Q: The target is an ASCH domain-containing protein from Alphaproteobacteria.

Target sequence: MKSGKKDIELRLYDDKRKLIQIGDMIEFANFSDSRNTFCAEVVALHRAADFASLCQKIDCRRAGMESPEELIKVLAEFYPAERQKEFGVVGIEVKREE

Starting antibody Fv, numbered sequentially along each chain: VH: QVQLQESGPGLVKPSETLSLTCTVSGGLRFIVYVDWGWIRQPPGKGLEWIGSIDVTGSTNYNPSLKSRVTISVDTSKNQFSLKMNSMTAADTAVYYCARILLGYFFFPPEDELFYFDYWGQGTLVTVSS VL: QSALTQPPSVSGAPGQRVAISCTGSSAYIGARNYVHWYQQLPRTAPKLLIYGNSARASGVPDRFSGSQSGTSASLVITGLQPEDEADYFCQSYDSSTGRVVFGTGTKVTVL

Backbone model:
Amino acid sequence: MKSGKKDIELRLYDDKRKLIQIGDMIEFANFSDSRNTFCAEVVALHRAADFASLCQKIDCRRAGMESPEELIKVLAEFYPAERQKEFGVVGIEVKREE
Amino acid sequence: QVQLQESGPGLVKPSETLSLTCTVSGGLRFIVYVDWGWIRQPPGKGLEWIGSIDVTGSTNYNPSLKSRVTISVDTSKNQFSLKMNSMTAADTAVYYCARILLGYFFFPPEDELFYFDYWGQGTLVTVSS
Amino acid sequence: QSALTQPPSVSGAPGQRVAISCTGSSAYIGARNYVHWYQQLPRTAPKLLIYGNSARASGVPDRFSGSQSGTSASLVITGLQPEDEADYFCQSYDSSTGRVVFGTGTKVTVL
């Protein structure tokens, strides 16, 4: 896999994220150039019970992490296992507009 | 571009309820990392955040105003609204609606952004008998 | 009483540098928070100037810059121009309480 760019955003599958549908456009804050935001189209929703299970479905480098072990460890600090069990998790795959 | 426009009465009697509507045009049809907010500014003074609402209808209010404020959203009309009860002369201000951007495409994600990237032109509301 | 304090006014001649501080408690300015800046020209709505401590909004000249260190943030205007005469507000958000706070505001006067 030669992609050096993150194209999957990781979140709990909470009530707000349950509203996301394939084909939706999401506007993100842009820190890397003169534009305020960039837009991306949702092309896939990768659901799992927890981030450990999600790593079996996706390449964690697409979410900006070097390894599954690092991903699971870092995300547990933001999303405790209890919250993952309650909501499940989602990898939101996007195609960035150029 | 996204455009916001406040509408509602410019004059409210003491003890009555202010009702304002913000109409949103342009931009994306649906944005999960976008909230909608109300801010006010008494003449010659600073900015005071009133509250915000997300697409699910979940609200977040300034604690000092919370007992008198209701914010609502009608996504079918591309509108969100402010009601503020028990108006007094101290509530005379320019009222702004604004779009709030929360989105952050870096890992790990955190909802620590909360800024107003588009503002309405504002509407002066005077509280006078 | 605001949780974010700014000087009431600063002034400079055209071409000079001015700096506006924004100070607060660690709940509002710290490692967990971003500071944003707004410019309000006379009789107009505020306009986003800087977001995420240092990112310039679209169309904002590079003579505007923002930074954050400790419990303080700073907006710097270099090459001051007459059209920069305005009120400037910082703003932050405390995610633990859901509170949004604006700074007290700074009037920039171009001499």
């Amino acid at each position: 896999m030669k992609s050096g760019k993150k194209d999957i955003e990781l979140r709990l599958y909470d009530d707000k994220r349950k509203l996301i549908q394939i084909g939706d456009m999401i506007e993100f804050a842009n820190f890397s150039d003169s534009r305020n935001t960039f837009c991306a189209e949702v092309v896939a929703l990768h659901r799992a019970a927890d981030f450990a299970s999600l790593c079996q479905k996706i390449d964690c480098r697409r979410a900006g992490m070097e390894s599954p072990e690092e991903l699971i460890k870092v995300l547990a600090e933001f999303y405790p296992a209890e919250r993952q069990k309650e909501f499940g998790v989602v990898g939101i795959e996007v195609k960035r507009e150029e | 571009q996204v455009q916001l426009q406040e509408s509602g009465p410019g004059l409210v009697k003491p003890s009555e309820t202010l009702s304002l509507t913000c109409t949103v045009s342009g931009g994306l049809r649906f944005i999960v990392y976008v909230d909608w907010g109300w801010i006010r500014q008494p003449p010659g003074k600073g900015l005071e955040w009133i509250g915000s609402i997300d697409v699910t209808g979940s609200t977040n209010y300034n604690p000092s105003l919370k007992s008198r404020v209701t914010i609502s959203v009608d996504t079918s009309k591309n509108q969100f609204s402010l009601k503020m009860n028990s108006m007094t002369a101290a509530d005379t201000a320019v009222y702004y609606c604004a779009r709030i951007l929360l989105g952050y495409f870096f890992f790990p994600p955190e909802d620590e952004l909360f800024y107003f990237d588009y503002w309405g032109q504002g509407t002066l509301v005077t509280v006078s008998s | 009483q605001s949780a974010l304090t700014q000087p009431p006014s600063v002034s400079g001649a055209p071409g000079q540098r001015v700096a506006i501080s924004c100070t607060g408690s660690s709940a509002y300015i710290g490692a967990r928070n971003y500071v944003h800046w707004y410019q309000q020209l006379p009789r107009t709505a505020p306009k986003l100037l800087i977001y995420g401590n240092s990112a310039r909004a679209s169309g904002v000249p590079d003579r505007f810059s923002g930074s954050q260190s400790g419990t303080s943030a700073s907006l710097v205007i270099t090459g001051l121009q007459p059209e920069d005469e305005a009120d400037y507000f910082c703003q932050s958000y405390d995610s633990s309480t859901g509170r949004v706070v604006f700074g007290t505001g700074t009037k920039v006067t171009v001499l």

A: All structures and binding effects here are computed predictions, not measurements.

Q: What does heavy D35G, in CDR-H1, do?

A: Predicted affinity falls. The aspartate forms a salt bridge with target K16, and with glycine the model cannot place the antibody reliably. Losing that charge pair is a plausible cause.

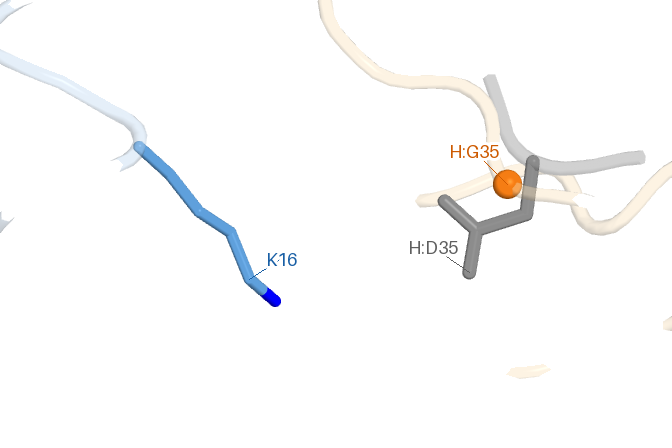
Heavy D35G beside target K16, with the old side chain gray, the new one orange and target residues blue. Here and below, any dashes link polar atoms that lie close in one sampled model; the text follows the consensus of the predictions, so the two can differ.

Q: And heavy L113D, in CDR-H3?

A: This variant is less likely to bind, by the model. Leucine rests against target F31, whereas aspartate yields no dependable complex. A carboxylate probably makes a poor neighbor for that nonpolar ring.

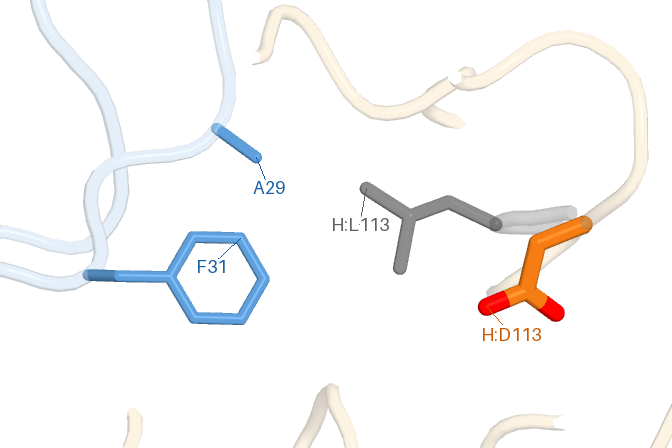
Heavy L113D, laid onto the earlier design's pose, with target A29 and F31.

Q: What about heavy L113T?

A: Predicted affinity is lower here too, and the binding geometry is uncertain. Threonine is uncharged but short and polar, so both substitutions suggest that target F31 prefers leucine's hydrophobic surface.

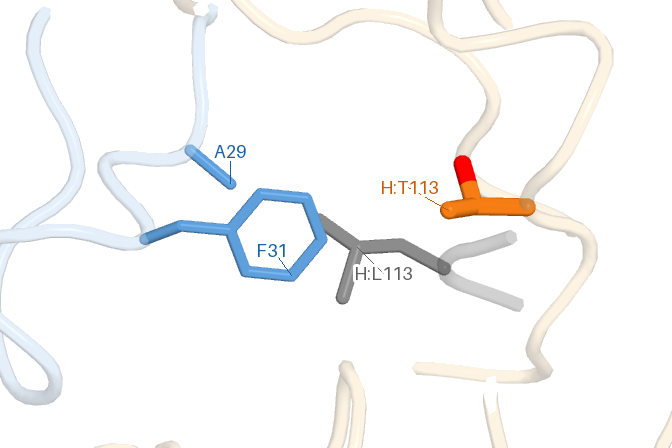
Heavy L113T with target A29 and F31.

Q: How does heavy F107Y, in CDR-H3, fare?

A: Predicted affinity is about the same. Phenylalanine contacts target M65, V74 and L75, while tyrosine keeps only M65. Elsewhere, heavy V32 loses its backbone hydrogen bond to target K16, and heavy D117 leaves the like-charged target E27, perhaps offsetting the losses. The baseline keeps phenylalanine.

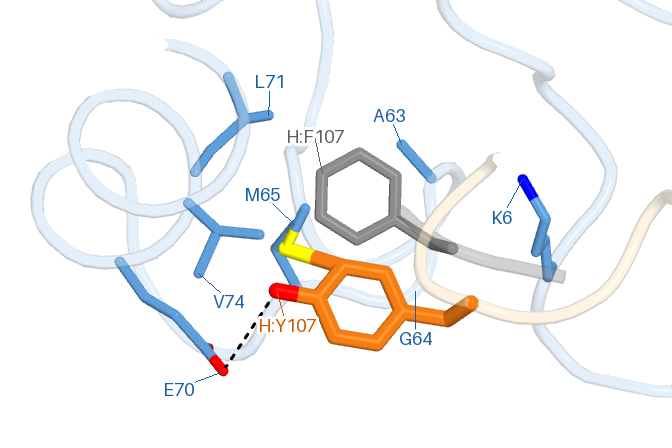
Heavy F107Y with target residues including M65 and V74.

Q: What happens with heavy G103V, in the same loop?

A: It is a poorer predicted binder. Glycine just grazes target E27, F28 and A29, and valine leaves the model without a convincing arrangement. A branched side chain may crowd this strand or restrict the loop's backbone.

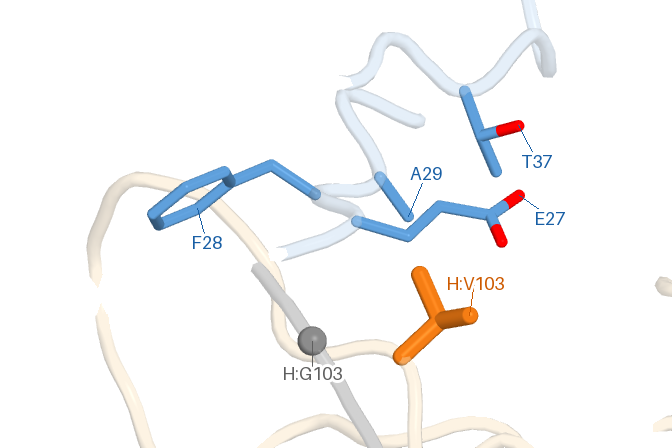
Heavy G103V with target E27, F28, A29 and T37.

Q: And heavy L28H, in CDR-H1?

A: Predicted affinity hardly moves, so leucine stays. Histidine retains leucine's contact with target M25 and trades E27 for C39. The position seems to tolerate a more polar side chain.

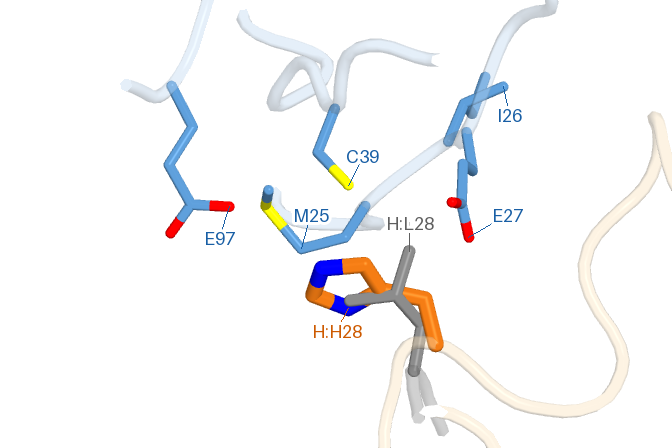
Heavy L28H with target residues including M25, E27 and C39.

Q: What does heavy Y33K, also in CDR-H1, do?

A: Predicted affinity falls sharply. Tyrosine hydrogen-bonds to target R11 and lies against R11, R17, I26 and F28; with lysine, no trustworthy pose emerges. It probably hurts twice, removing the ring and bringing positive charge near two arginines.

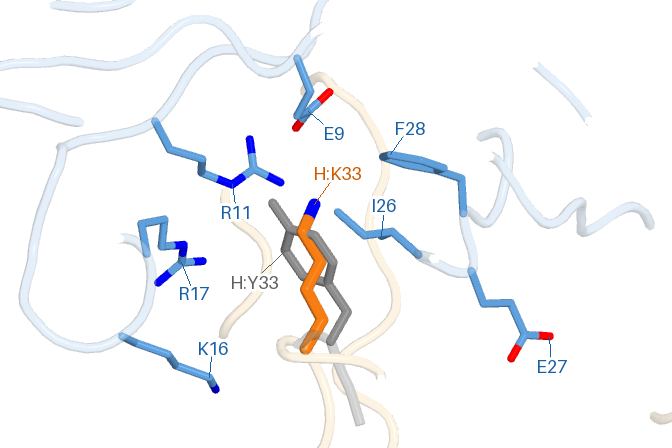
Heavy Y33K with target residues including R11, R17, I26 and F28.

Q: How about heavy I31L, nearby?

A: Predicted affinity is essentially unchanged. Isoleucine touches target E27, while leucine reaches M25, which heavy L28 gives up. A salt bridge also appears between light R32 and target E77, but the rearrangement brings no net gain and is not kept.

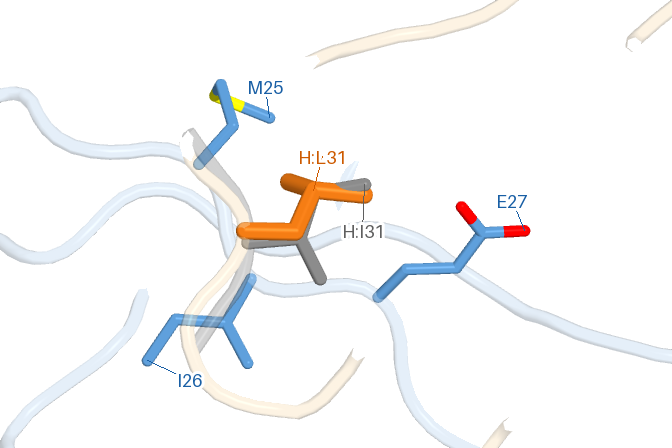
Heavy I31L with target M25, I26 and E27.

Q: What comes of heavy V55F, in CDR-H2?

A: The variant is far less likely to bind, by the model. Valine sits against target L19, and the phenylalanine version has no well-defined placement. Both are hydrophobic, so the ring's bulk is the likely problem.

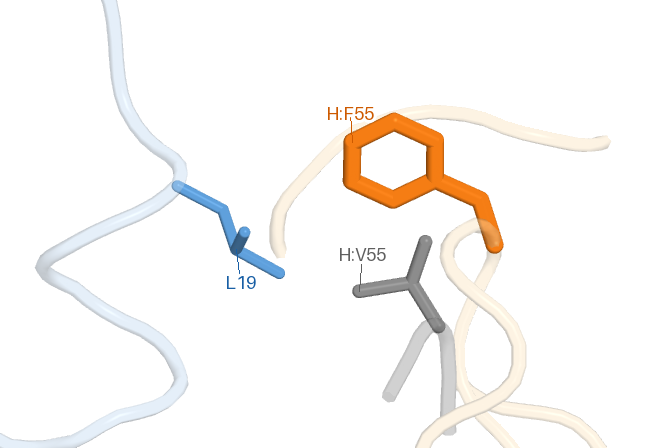
Heavy V55F with target L19.

Q: And next door, heavy T56K?

A: Predicted affinity is much lower. Threonine lies against target K16, and lysine leaves the complex unresolved. Repulsion between the two lysines is a reasonable explanation.

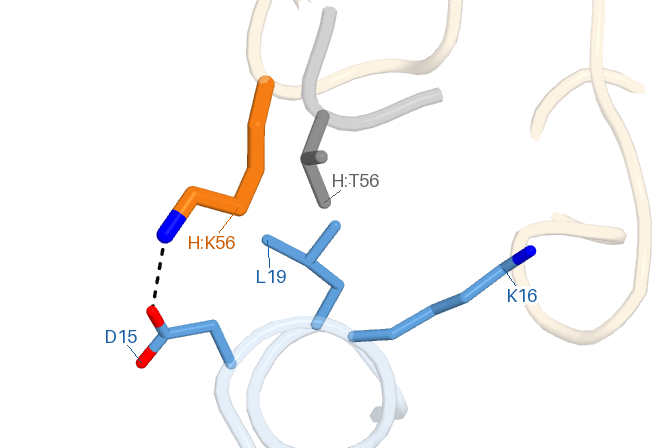
Heavy T56K with target D15, K16 and L19.

Q: What about heavy Y33V?

A: It is a poorer predicted binder, with no reliable pose. Valine can neither hydrogen-bond to target R11 nor match tyrosine's reach across R17, I26 and F28. The drop is smaller than with lysine, suggesting that losing tyrosine is costly and positive charge adds to the cost.

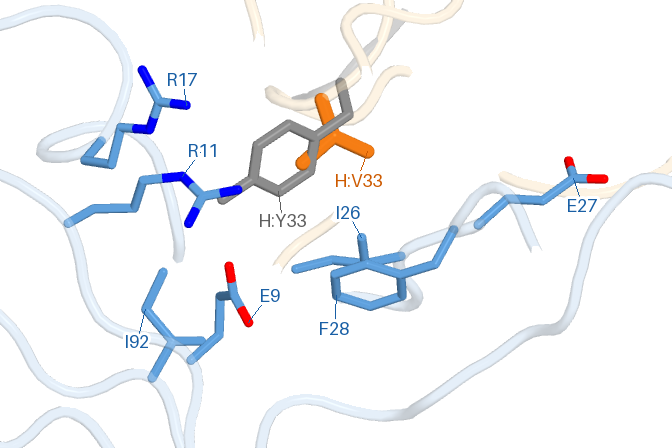
Heavy Y33V with target residues including R11, R17, I26 and F28.

Q: What does light R56S, in CDR-L2, change?

A: Predicted affinity holds about level. Arginine only brushes target S34 and N36, and serine brushes N36 alone, so this side chain seems to contribute little. The baseline is still the starting design.

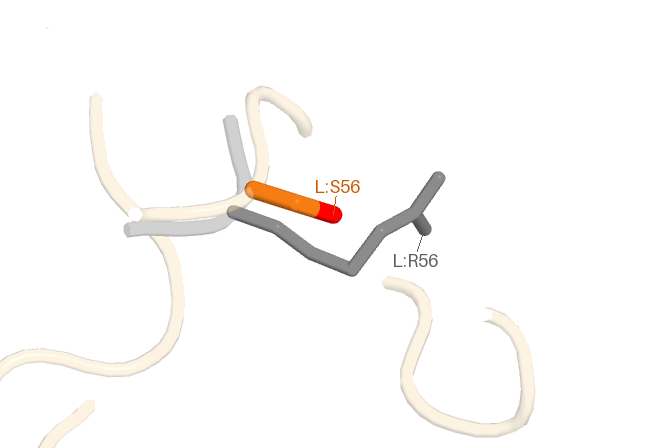
Light R56S, with no target residue near enough to be drawn.

Q: How does heavy F106G, in CDR-H3, fare?

A: Predicted affinity rises, and this variant becomes the baseline. Phenylalanine leans on target F31, whereas glycine only skims K6 and E9. Light Y51 now reaches target F31, though heavy V32 loses its hydrogen bond to target K16 and heavy T56 its contact there. These contacts do not clearly explain the gain; glycine may let the loop settle more comfortably.

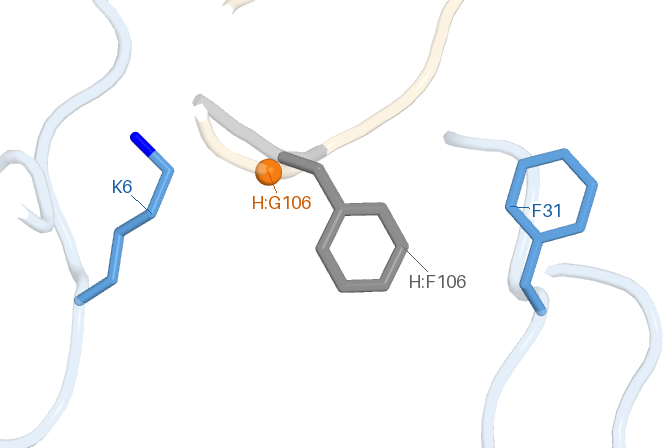
Heavy F106G with target K6 and F31.

Q: On that baseline, what about heavy Y115D, in CDR-H3?

A: Predicted affinity is lower. Tyrosine covers target A29, while aspartate makes no lasting contact with the target. Heavy V55 and T56 regain target L19 and K16, respectively, but apparently cannot make up for it.

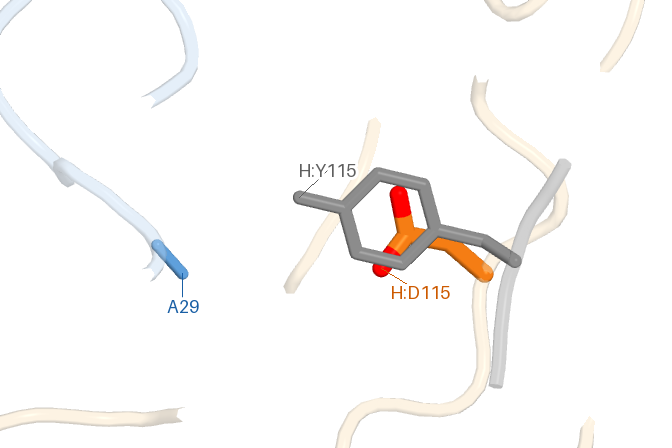
Heavy Y115D with target A29.

Q: And heavy Y115A?

A: This one is also less likely to bind, by the model. Alanine likewise fails to hold the contact with target A29. Since neutral and acidic replacements both lose ground, the missing ring is the likely common cause, and tyrosine stays.

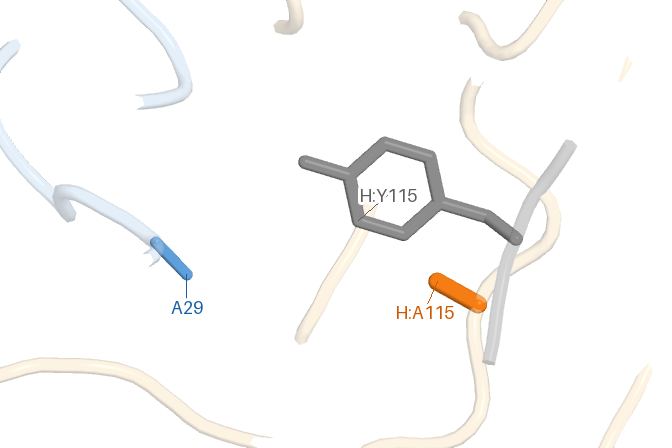
Heavy Y115A with target A29.

Q: What does heavy F107I, in CDR-H3, do?

A: It is a better predicted binder and becomes the baseline. Isoleucine keeps phenylalanine's contact with target M65 but exchanges V74 and L75 for K6 and G64. Heavy F105 gains target I8, while heavy D111 loses a salt bridge with target R17. Tyrosine made little difference on the earlier baseline, so a compact aliphatic side chain may seat this loop better than either ring.

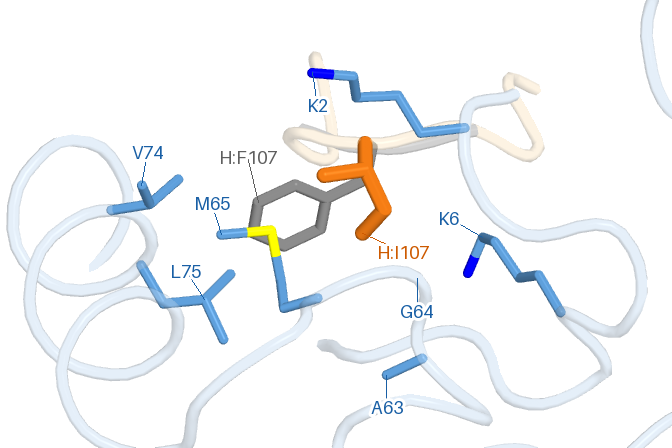
Heavy F107I with target residues including K6, G64, M65, V74 and L75.

Q: Which design is best overall?

A: The one carrying heavy F106G and F107I. Its predicted affinity is much higher than the starting design's, although confidence in the modelled interface is only moderate.

Its sequence: VH: QVQLQESGPGLVKPSETLSLTCTVSGGLRFIVYVDWGWIRQPPGKGLEWIGSIDVTGSTNYNPSLKSRVTISVDTSKNQFSLKMNSMTAADTAVYYCARILLGYFGIPPEDELFYFDYWGQGTLVTVSS VL: QSALTQPPSVSGAPGQRVAISCTGSSAYIGARNYVHWYQQLPRTAPKLLIYGNSARASGVPDRFSGSQSGTSASLVITGLQPEDEADYFCQSYDSSTGRVVFGTGTKVTVL

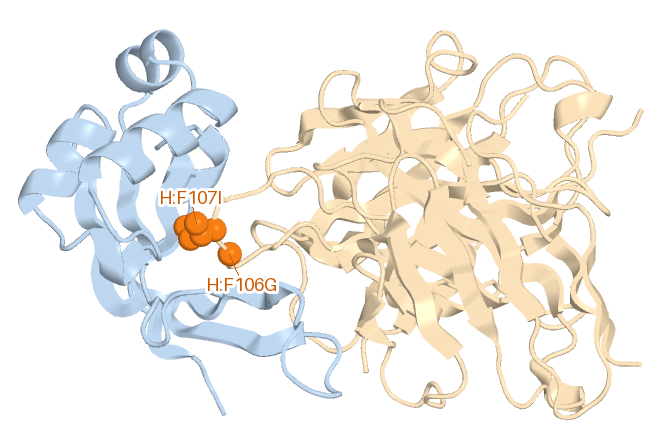
The whole final complex, with the target pale blue, the binder pale orange and side chains that differ from the start as orange spheres.

Q: What does this target want from a binder?

A: The predictions favor a largely hydrophobic CDR-H3. Heavy F105 nestles among target K6 through E9, F28, F38 and V94, though no variant tests it. Around it, they favor glycine at heavy 106, isoleucine at 107 against target M65, leucine at 113 against target F31, and tyrosine at 115 over target A29. Glycine also suits heavy 103, whose backbone hydrogen-bonds to that of target A29 in the final model.

Beside the target's basic R11, K16 and R17, they favor tyrosine at heavy 33, a small hydrophobic residue at 55 against target L19, and nearby acidic groups. Aspartate is preferred to glycine at heavy 35, although heavy D54 supplies the final salt bridge to target K16. Heavy R99 pairs with target E27, and light Y51 hydrogen-bonds to the backbone of target N30, R35 and N36; both are untested.

Heavy 28 and 31 and light 56 appear tolerant. The predictions argue against positive charge at heavy 33 or 56, extra bulk at 55 or 103, short polar side chains at 113, and removing the ring at 33 or 115.